Scientist: An arginine on one helix of the target meets both chains of this antibody Fv. The target is sporulation initiation phosphotransferase F, from Flavobacteriaceae.

Its sequence is: MTINTICIIDDDPIFVFGSKILLRNNSFASDYLICQNGKEALDVITPLIESEESLPEVIFLDLNMPIMDGWEFLDEFGKLSEENNIRIYILSSSVDSRDIERAKNYGMVNGFIAKPLTDAKIKELAQEIEG

The starting design is: VH: EVQLEESGPELVKPGASVKISCKASGYNLTRSWINWLRQKPGQGLEWIGWVANTLKHYNEKFKDKATLTADTSSSIVYMHLSSLTSDDNAVYFCTRERSFDYLDYWGEGTLLTVSS VL: DILMTQTPLSLPVSLGDQASISCRSSQSELPEILSNFIEWYLQKPGQSPTLLIYKGSTRYSGVPDRFSGSGSGTDFTLKISRVEAEDLGVYYCFQGLSLSYTFGAGTKLEVK

The predicted pose of the binder on its target:
Amino acid sequence: MTINTICIIDDDPIFVFGSKILLRNNSFASDYLICQNGKEALDVITPLIESEESLPEVIFLDLNMPIMDGWEFLDEFGKLSEENNIRIYILSSSVDSRDIERAKNYGMVNGFIAKPLTDAKIKELAQEIEG
Amino acid sequence: EVQLEESGPELVKPGASVKISCKASGYNLTRSWINWLRQKPGQGLEWIGWVANTLKHYNEKFKDKATLTADTSSSIVYMHLSSLTSDDNAVYFCTRERSFDYLDYWGEGTLLTVSS
Amino acid sequence: DILMTQTPLSLPVSLGDQASISCRSSQSELPEILSNFIEWYLQKPGQSPTLLIYKGSTRYSGVPDRFSGSGSGTDFTLKISRVEAEDLGVYYCFQGLSLSYTFGAGTKLEVK
């Protein structure tokens, strides 16, 4: 299985650039959708889910963002179609056990990753997604 | 077909500001990075900054000179240049960065002339 | 910032000659992946630049096979096996690995 499109939802341009470099170098995906907050992400993704065209197969979701944070995004995203194959990985600057337990309440969340993304983690995720 | 249409030539006085536009058509602006570059007469290319959807990053040299904005609903990216001097005389290009860091479509360039 | 040093700055040739342009990076912290972020552009007189090579050696769609890119570490080369009149102009190398993208100063390919 080849990942075609991923979405990165994060307001930090340095993290986004660094992640793009690592993901590109590992050929993780063919296309990259960048959103600065949860609201921007919903505005872009919701029409795609409703039409089932050009859906991102993986979402990397930061928790702390202005306007609409990562938890608010998950709440709104969960109201959309139940049957999509989008994998969501939460990104956090620190790993808080309360956040990990909270994330388990969201069936669409596939994992919780400490920032920054690393070459090793990206390879691990690619293997997990392929099977 | 993908096109980047830049605004026309600008003739301005020293100390003025200018806003250059880059209208994208034939693709979804939110799915690419728009880069801005400068080329002074007879010189090479200098990178100014990029905008990805609404997220921005600048060359340190230009962060007090240039401000990038995007209007994704109209598919236009803007570059505002302030406190202009004759050192800013150049052609300014916008260009689309495909997802894997190549610049595949370029605007025709906007000539900026700062003169008295 | 990563400095990209191009040599030569001017390259006079006869049509049909082989041409070779060198680009060297000042940055060596990630030399094993830098080639994946090296690109070559041609700017013909009065025109916008156009992409020739990306990922160090991959020709962009429609680029003739007389153009080839190579290199690793911090040293990269663009070769033109048989220069044609349409190949004249200024060639730029580019790196997209660092937060600040940089171009080489350019190499002007011109007829002797």
């Amino acid at each position: 299985m080849t990942i075609n499109t991923i979405c990165i939802i994060d307001d930090d341009p340095i993290f986004v650039f660094g992640s793009k470099i690592l993901l590109r170098n590992n050929s993780f995906a063919s296309d990259y959708l960048i959103c600065q907050n949860g609201k921007e992400a919903l505005d872009v993704i919701t029409p795609l889910i409703e039409s089932e065209e050009s859906l991102p197969e993986v979402i990397f979701l930061d928790l702390n963002m202005p306007i609409m944070d990562g938890w608010e995004f998950l709440d709104e995203f969960g109201k959309l179609s139940e049957e999509n194959n989008i994998r969501i990985y939460i990104l956090s600057s620190s790993v808080d056990s309360r956040d990990i337990e909270r994330a388990k309440n969201y069936g669409m969340v596939n994992g919780f990753i400490a920032k920054p993304l690393t070459d090793a983690k990206i390879k691990e995720l690619a293997q997990e997604i392929e099977g | 077909e993908v096109q980047l249409e830049e605004s026309g030539p600008e003739l301005v006085k020293p100390g003025a500001s200018v806003k250059i536009s880059c209208k994208a058509s034939g693709y979804n602006l939110t799915r690419s990075w728009i880069n801005w570059l400068r080329q002074k007469p007879g010189q090479g290319l200098e990178w100014i900054g990029w905008v990805a959807n609404t997220l921005k990053h600048y060359n340190e040299k230009f962060k007090d000179k240039a401000t990038l904005t995007a209007d994704t609903s109209s598919s236009i990216v803007y570059m505002h240049l302030s406190s202009l001097t004759s050192d800013d005389n150049a052609v300014y290009f916008c260009t689309r960065e495909r997802s894997f860091d190549y610049l595949d479509y370029w605007g025709e360039g906007t000539l900026l002339t700062v003169s008295s | 910032d990563i400095l990209m040093t191009q040599t030569p700055l001017s390259l006079p040739v006869s049509l049909g000659d082989q041409a070779s342009i060198s680009c060297r990076s000042s940055q060596s912290e990630l030399p094993e992946i830098l080639s994946n972020f090296i690109e070559w552009y041609l700017q013909k007189p009065g025109q916008s630049p156009t992409l020739l090579i990306y990922k160090g050696s991959t020709r962009y769609s429609g680029v003739p096979d007389r153009f080839s890119g190579s290199g690793s570490g911090t040293d990269f080369t663009l070769k033109i096996s048989r220069v044609e009149a349409e190949d004249l102009g200024v060639y730029y190398c580019f790196q997209g690995l660092s937060l600040s993208y940089t171009f080489g100063a350019g190499t002007k390919l011109e007829v002797k």

What surrounds that arginine?

Colleague: It is R24, numbering each chain sequentially, with H: and L: marking the antibody's heavy and light chains and target residues unprefixed. It pairs with H:D101 and lies against H:F100 and L:F37. Nearby, P13, V16, F17 and I21 form a hydrophobic surface beside K20, while the heavy chain also reaches D31 through E40. All structures and outcomes here come from computational prediction, with no laboratory measurement behind them.

Scientist: Each round is compared with the parent, the best design so far. True or false: with H:L55→F and H:R98→H, binding stays about the same.

Colleague: False; predicted binding is far worse. H:L55 in CDR-H2 nestles among D11, P13, V16 and Q36, and H:R98 in CDR-H3 forms a salt bridge with D31. Phenylalanine may be too bulky, and histidine is shorter than arginine and mostly uncharged, but the variant has no reliable placement to confirm either idea.

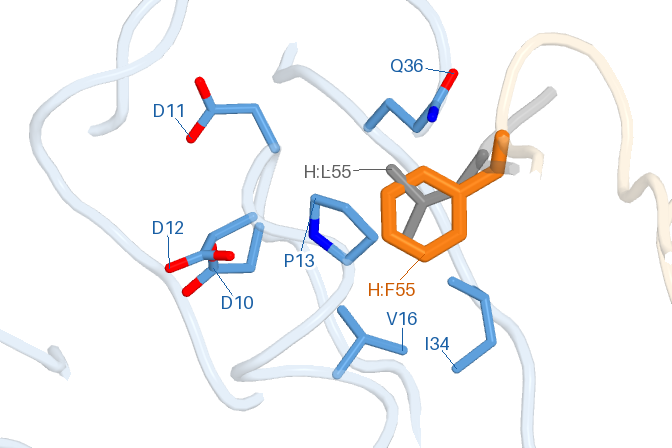
H:L55→F near D11, P13, V16 and Q36, with the old side chain gray, the new one orange and target residues blue. These views use one predicted model apiece and draw its polar contacts as dashes; the description keeps to bonds found in a majority of the models.

Scientist: What would you expect H:L55→V with L:S98→K to do to binding?

Colleague: Probably weaken it greatly. Valine has less reach than leucine, and lysine adds a long, charged chain where serine only grazes F17. No trustworthy complex emerges, so either edit could be responsible.

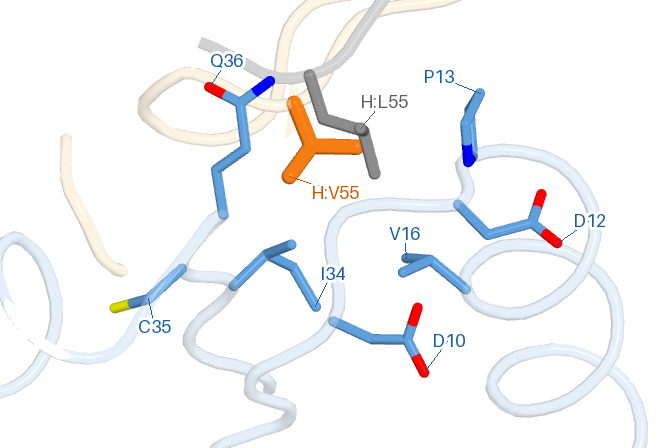
H:L55→V near P13, V16, I34 and Q36.

Scientist: Are H:T54→S and H:F100→Q likely to harm binding?

Colleague: No, they are predicted to help, and both enter the parent. Serine keeps a hydrogen bond to E40 and adds one through its backbone, while now simply resting against Q36. Glutamine gives up the ring's packing with R24 and Y32 but keeps the backbone bond to R24. Elsewhere, H:R31 gains a hydrogen bond to T5, while H:N53 loses one to E40 and H:S99 one to D31. This mixed exchange doesn't clearly explain the gain.

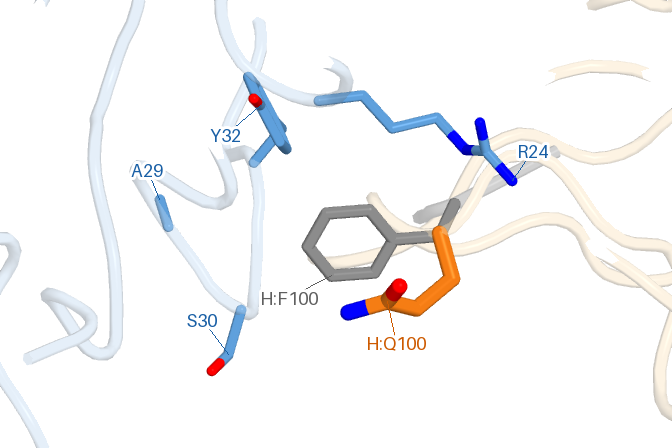
H:F100→Q near R24, A29, S30 and Y32.

Scientist: Estimate whether H:N53→V with H:D101→S improves, impairs or maintains binding.

Colleague: It likely impairs it, by the prediction. Valine still touches E40 but cannot replace asparagine's hydrogen bond to the I34 backbone. Serine forfeits the aspartate's salt bridges to K20 and R24. H:Y102 picks up contact with R24, apparently too little to compensate.

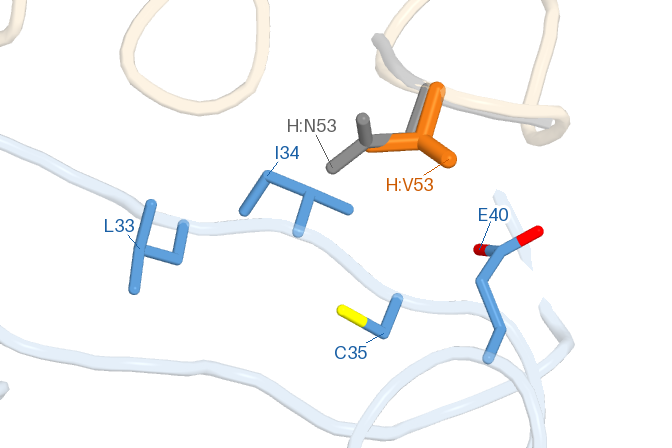
H:N53→V near L33, I34, C35 and E40.

Scientist: I wonder whether H:R98→L with L:F37→I makes a weaker binder.

Colleague: Yes, a far weaker one is predicted, with no dependable bound structure. Leucine cannot pair with D31 as arginine does. In the parent, the L:F37 ring in CDR-L1 covers I21, R24 and N25, a surface isoleucine may be unable to span.

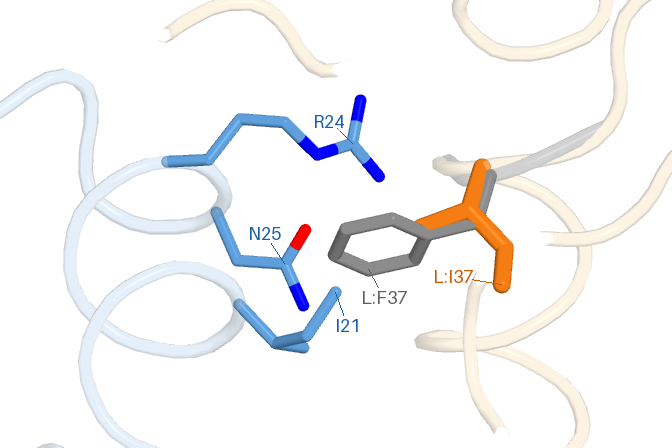
L:F37→I near I21, R24 and N25.

Scientist: True or false: the variant with H:S54→P and L:F37→R binds about as well as the parent.

Colleague: False; it is expected to bind far worse. Its position on the target is uncertain, so the reasons are inferred. Proline lacks both the hydroxyl and the backbone NH that serine offers E40, and arginine would put a positive charge beside R24.

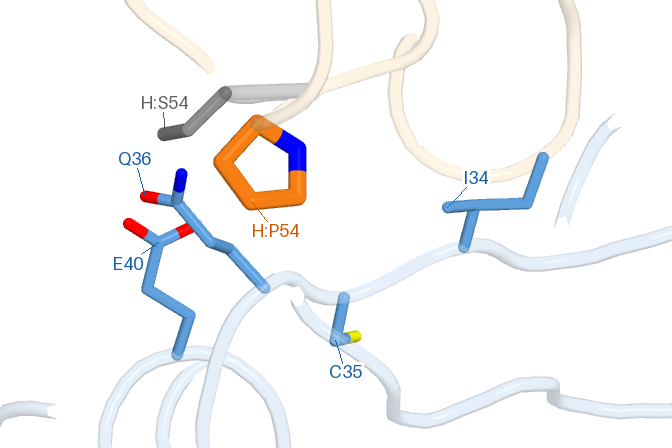
H:S54→P near I34, Q36 and E40.

Scientist: What should H:S99→T with L:G96→F do to binding strength?

Colleague: Weaken it sharply, according to the prediction. Threonine keeps serine's hydrogen bond to the S30 backbone and its contact with Y32. Phenylalanine, like glycine, only brushes F17 and I21, and now R24 too. These contacts don't explain the drop; perhaps the ring crowds the antibody's own loops.

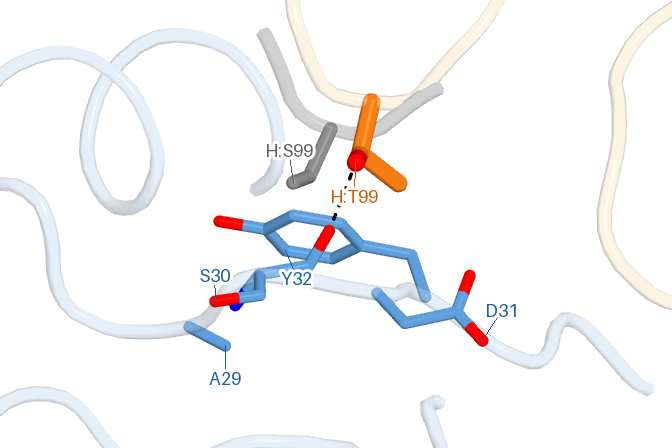
H:S99→T near S30, D31 and Y32.

Scientist: Is H:L29→F with H:S99→L likely to be harmful?

Colleague: No, the pair is predicted to be beneficial, and both edits carry forward. Where serine contacts S30 and Y32, leucine fits among K20, R24, A29, D31 and Y32. Lysine and arginine have long hydrocarbon stems, so a hydrophobic side chain can suit this seemingly polar spot. H:Q100 also gains a hydrogen bond to the A29 backbone, although H:D101 loses both salt bridges. Neither residue at H:29 makes lasting target contact, so leucine at H:99 is the likelier contributor, though it isn't tested alone.

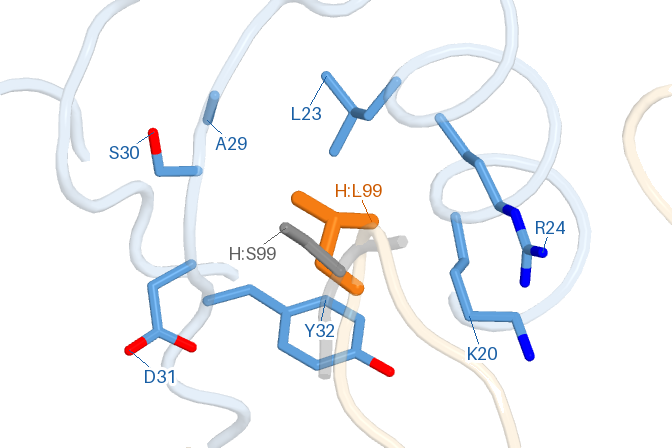
H:S99→L near K20, R24, A29, D31 and Y32.

Scientist: Do you estimate that H:S32→A with H:Y102→G improves, impairs or maintains binding?

Colleague: It improves predicted binding, and this becomes the parent. H:S32 only skims Y32, and the tyrosine and both replacements have no steady hold on the target. H:Q100 gains contact with M1, while H:S54 loses its backbone bond to E40. Smaller side chains may let the loops settle differently, but the contacts leave the gain unexplained.

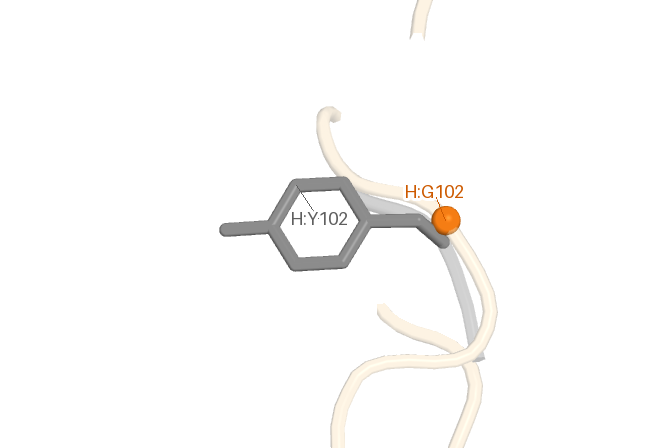
H:Y102→G, with no target residue close enough to draw.

Scientist: Would H:L99→S with H:Q100→F make this a weaker binder?

Colleague: Yes, much weaker in the prediction. Both edits restore starting residues. The parent's leucine touches K20, L23, R24, A29, D31 and Y32, whereas serine keeps only Y32. Phenylalanine finds R24, S27, A29 and S30 but lacks glutamine's hydrogen bond to the A29 backbone. Its packing seems a poor substitute for filling the neighbouring pocket.

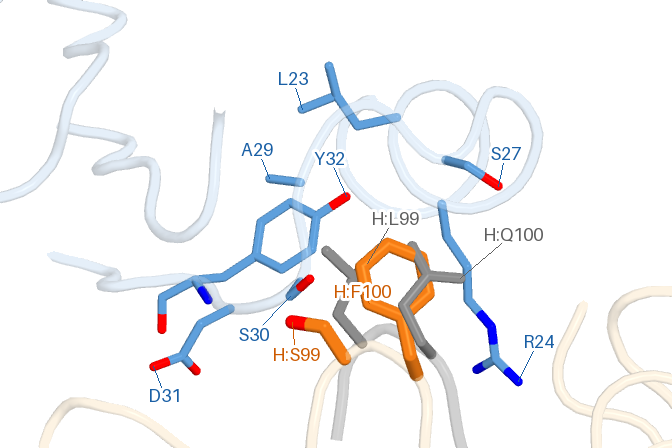
H:L99→S and H:Q100→F near L23, R24, A29, S30 and Y32.

Scientist: True or false: H:S54→L with H:H57→I leaves binding about equal to the parent's.

Colleague: False; modelled binding is worse. Isoleucine lies against P13 and I14, where histidine hardly reaches P13. Leucine touches Q36 and E40 but drops serine's hydrogen bond to E40, and H:W33 loses contact with V16 and I34, as does H:L55 with I34. The added bulk may disturb more packing than it supplies.

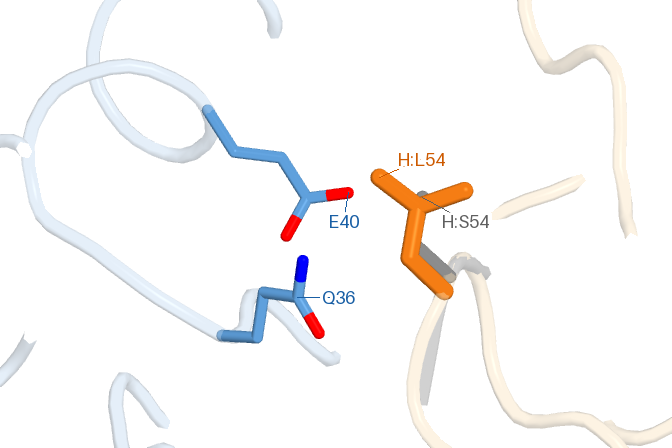
H:S54→L near Q36 and E40.

Scientist: What do you expect from H:L99→E with L:E39→Y?

Colleague: Probably a large loss of binding. Glutamate at H:99 keeps R24 and Y32 but loses the rest of leucine's contacts, and its charge may be unwelcome near D31. Meanwhile, tyrosine at L:39 reduces a salt bridge with R24 to a hydrogen bond. Both could contribute.

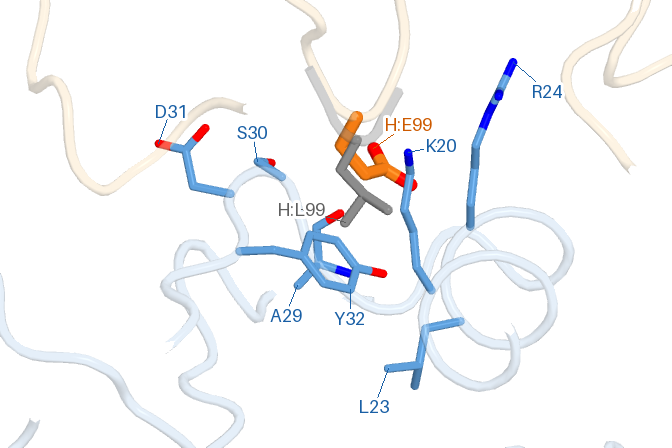
H:L99→E near K20, R24, D31 and Y32.

Scientist: Are H:N53→Y and H:E97→W likely to hurt binding?

Colleague: Yes, the predicted harm is large. Tyrosine leans on E40 and V44 in place of asparagine's bond to the I34 backbone, and tryptophan rests on K20 in place of glutamate's salt bridge. Each trades a specific polar partner for bulk, which seems a poor exchange here.

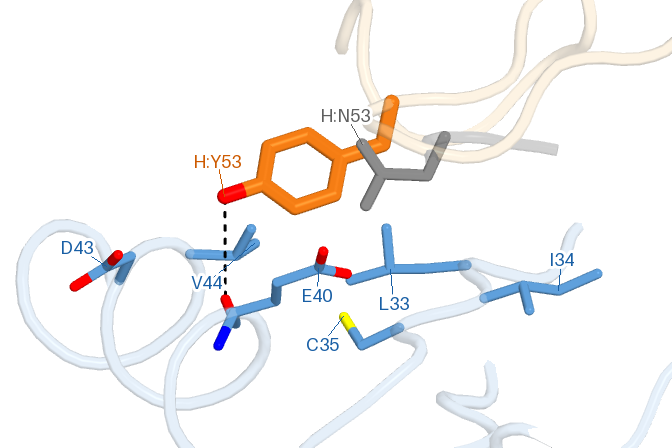
H:N53→Y near I34, E40 and V44.

Scientist: I wonder if H:L99→Q with L:F37→V weakens the binder.

Colleague: Yes, computed binding is far weaker, and no convincing arrangement of the complex appears. Glutamine would bring a polar amide into leucine's pocket, and valine would cover less of I21 and R24 than the ring does. Their effects can't be separated.

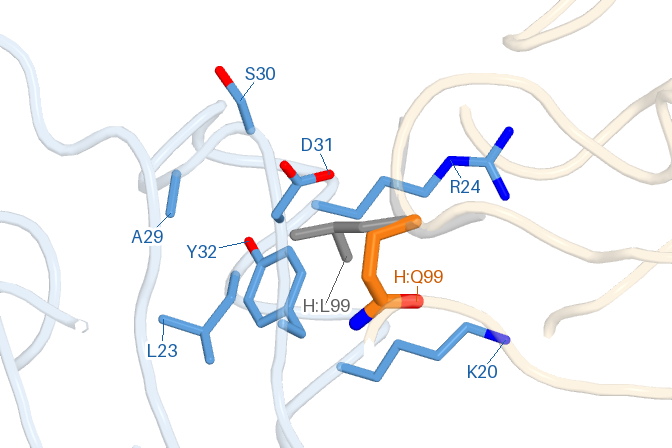
H:L99→Q near K20, L23, R24 and Y32.

Scientist: Which design comes out best overall?

Colleague: The one from round nine, carrying H:L29→F, H:S32→A, H:T54→S, H:S99→L, H:F100→Q and H:Y102→G, with the light chain unchanged. It is predicted to bind far better than the start, with a confidently modelled interface.

Its sequence is: VH: EVQLEESGPELVKPGASVKISCKASGYNFTRAWINWLRQKPGQGLEWIGWVANSLKHYNEKFKDKATLTADTSSSIVYMHLSSLTSDDNAVYFCTRERLQDGLDYWGEGTLLTVSS VL: DILMTQTPLSLPVSLGDQASISCRSSQSELPEILSNFIEWYLQKPGQSPTLLIYKGSTRYSGVPDRFSGSGSGTDFTLKISRVEAEDLGVYYCFQGLSLSYTFGAGTKLEVK

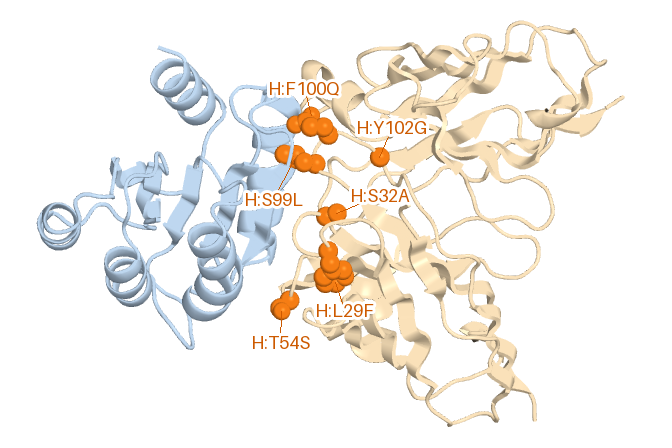
The whole final complex, with the target pale blue, the binder pale orange and side chains that differ from the start as orange spheres.

Scientist: So what does this target want from a binder?

Colleague: The predictions favor leucine at H:99, filling the pocket between the R24 helix and Y32, with glutamine beside it bonding to the A29 backbone. Around R24 they favor an aromatic ring at L:37 and an acid at L:39. The hydrophobic surface from P13 to I21 is covered by H:W33, H:W50, H:L55, L:L97, L:L99 and L:Y101, though only H:L55 among these is ever edited. The favored polar contacts are H:E97 with K20, H:N53 with the I34 backbone, and a small hydroxyl side chain at H:54 with E40. Small residues also do well at H:32 and H:102.

The predictions disfavor polar or charged replacements for H:L99, resizing H:L55, losing the L:F37 ring, adding bulk at L:96, and swapping those polar contacts for hydrophobic ones. Because every round pairs two edits, each preference for a single position remains an inference, firmest at H:99 and L:37, where several rounds agree.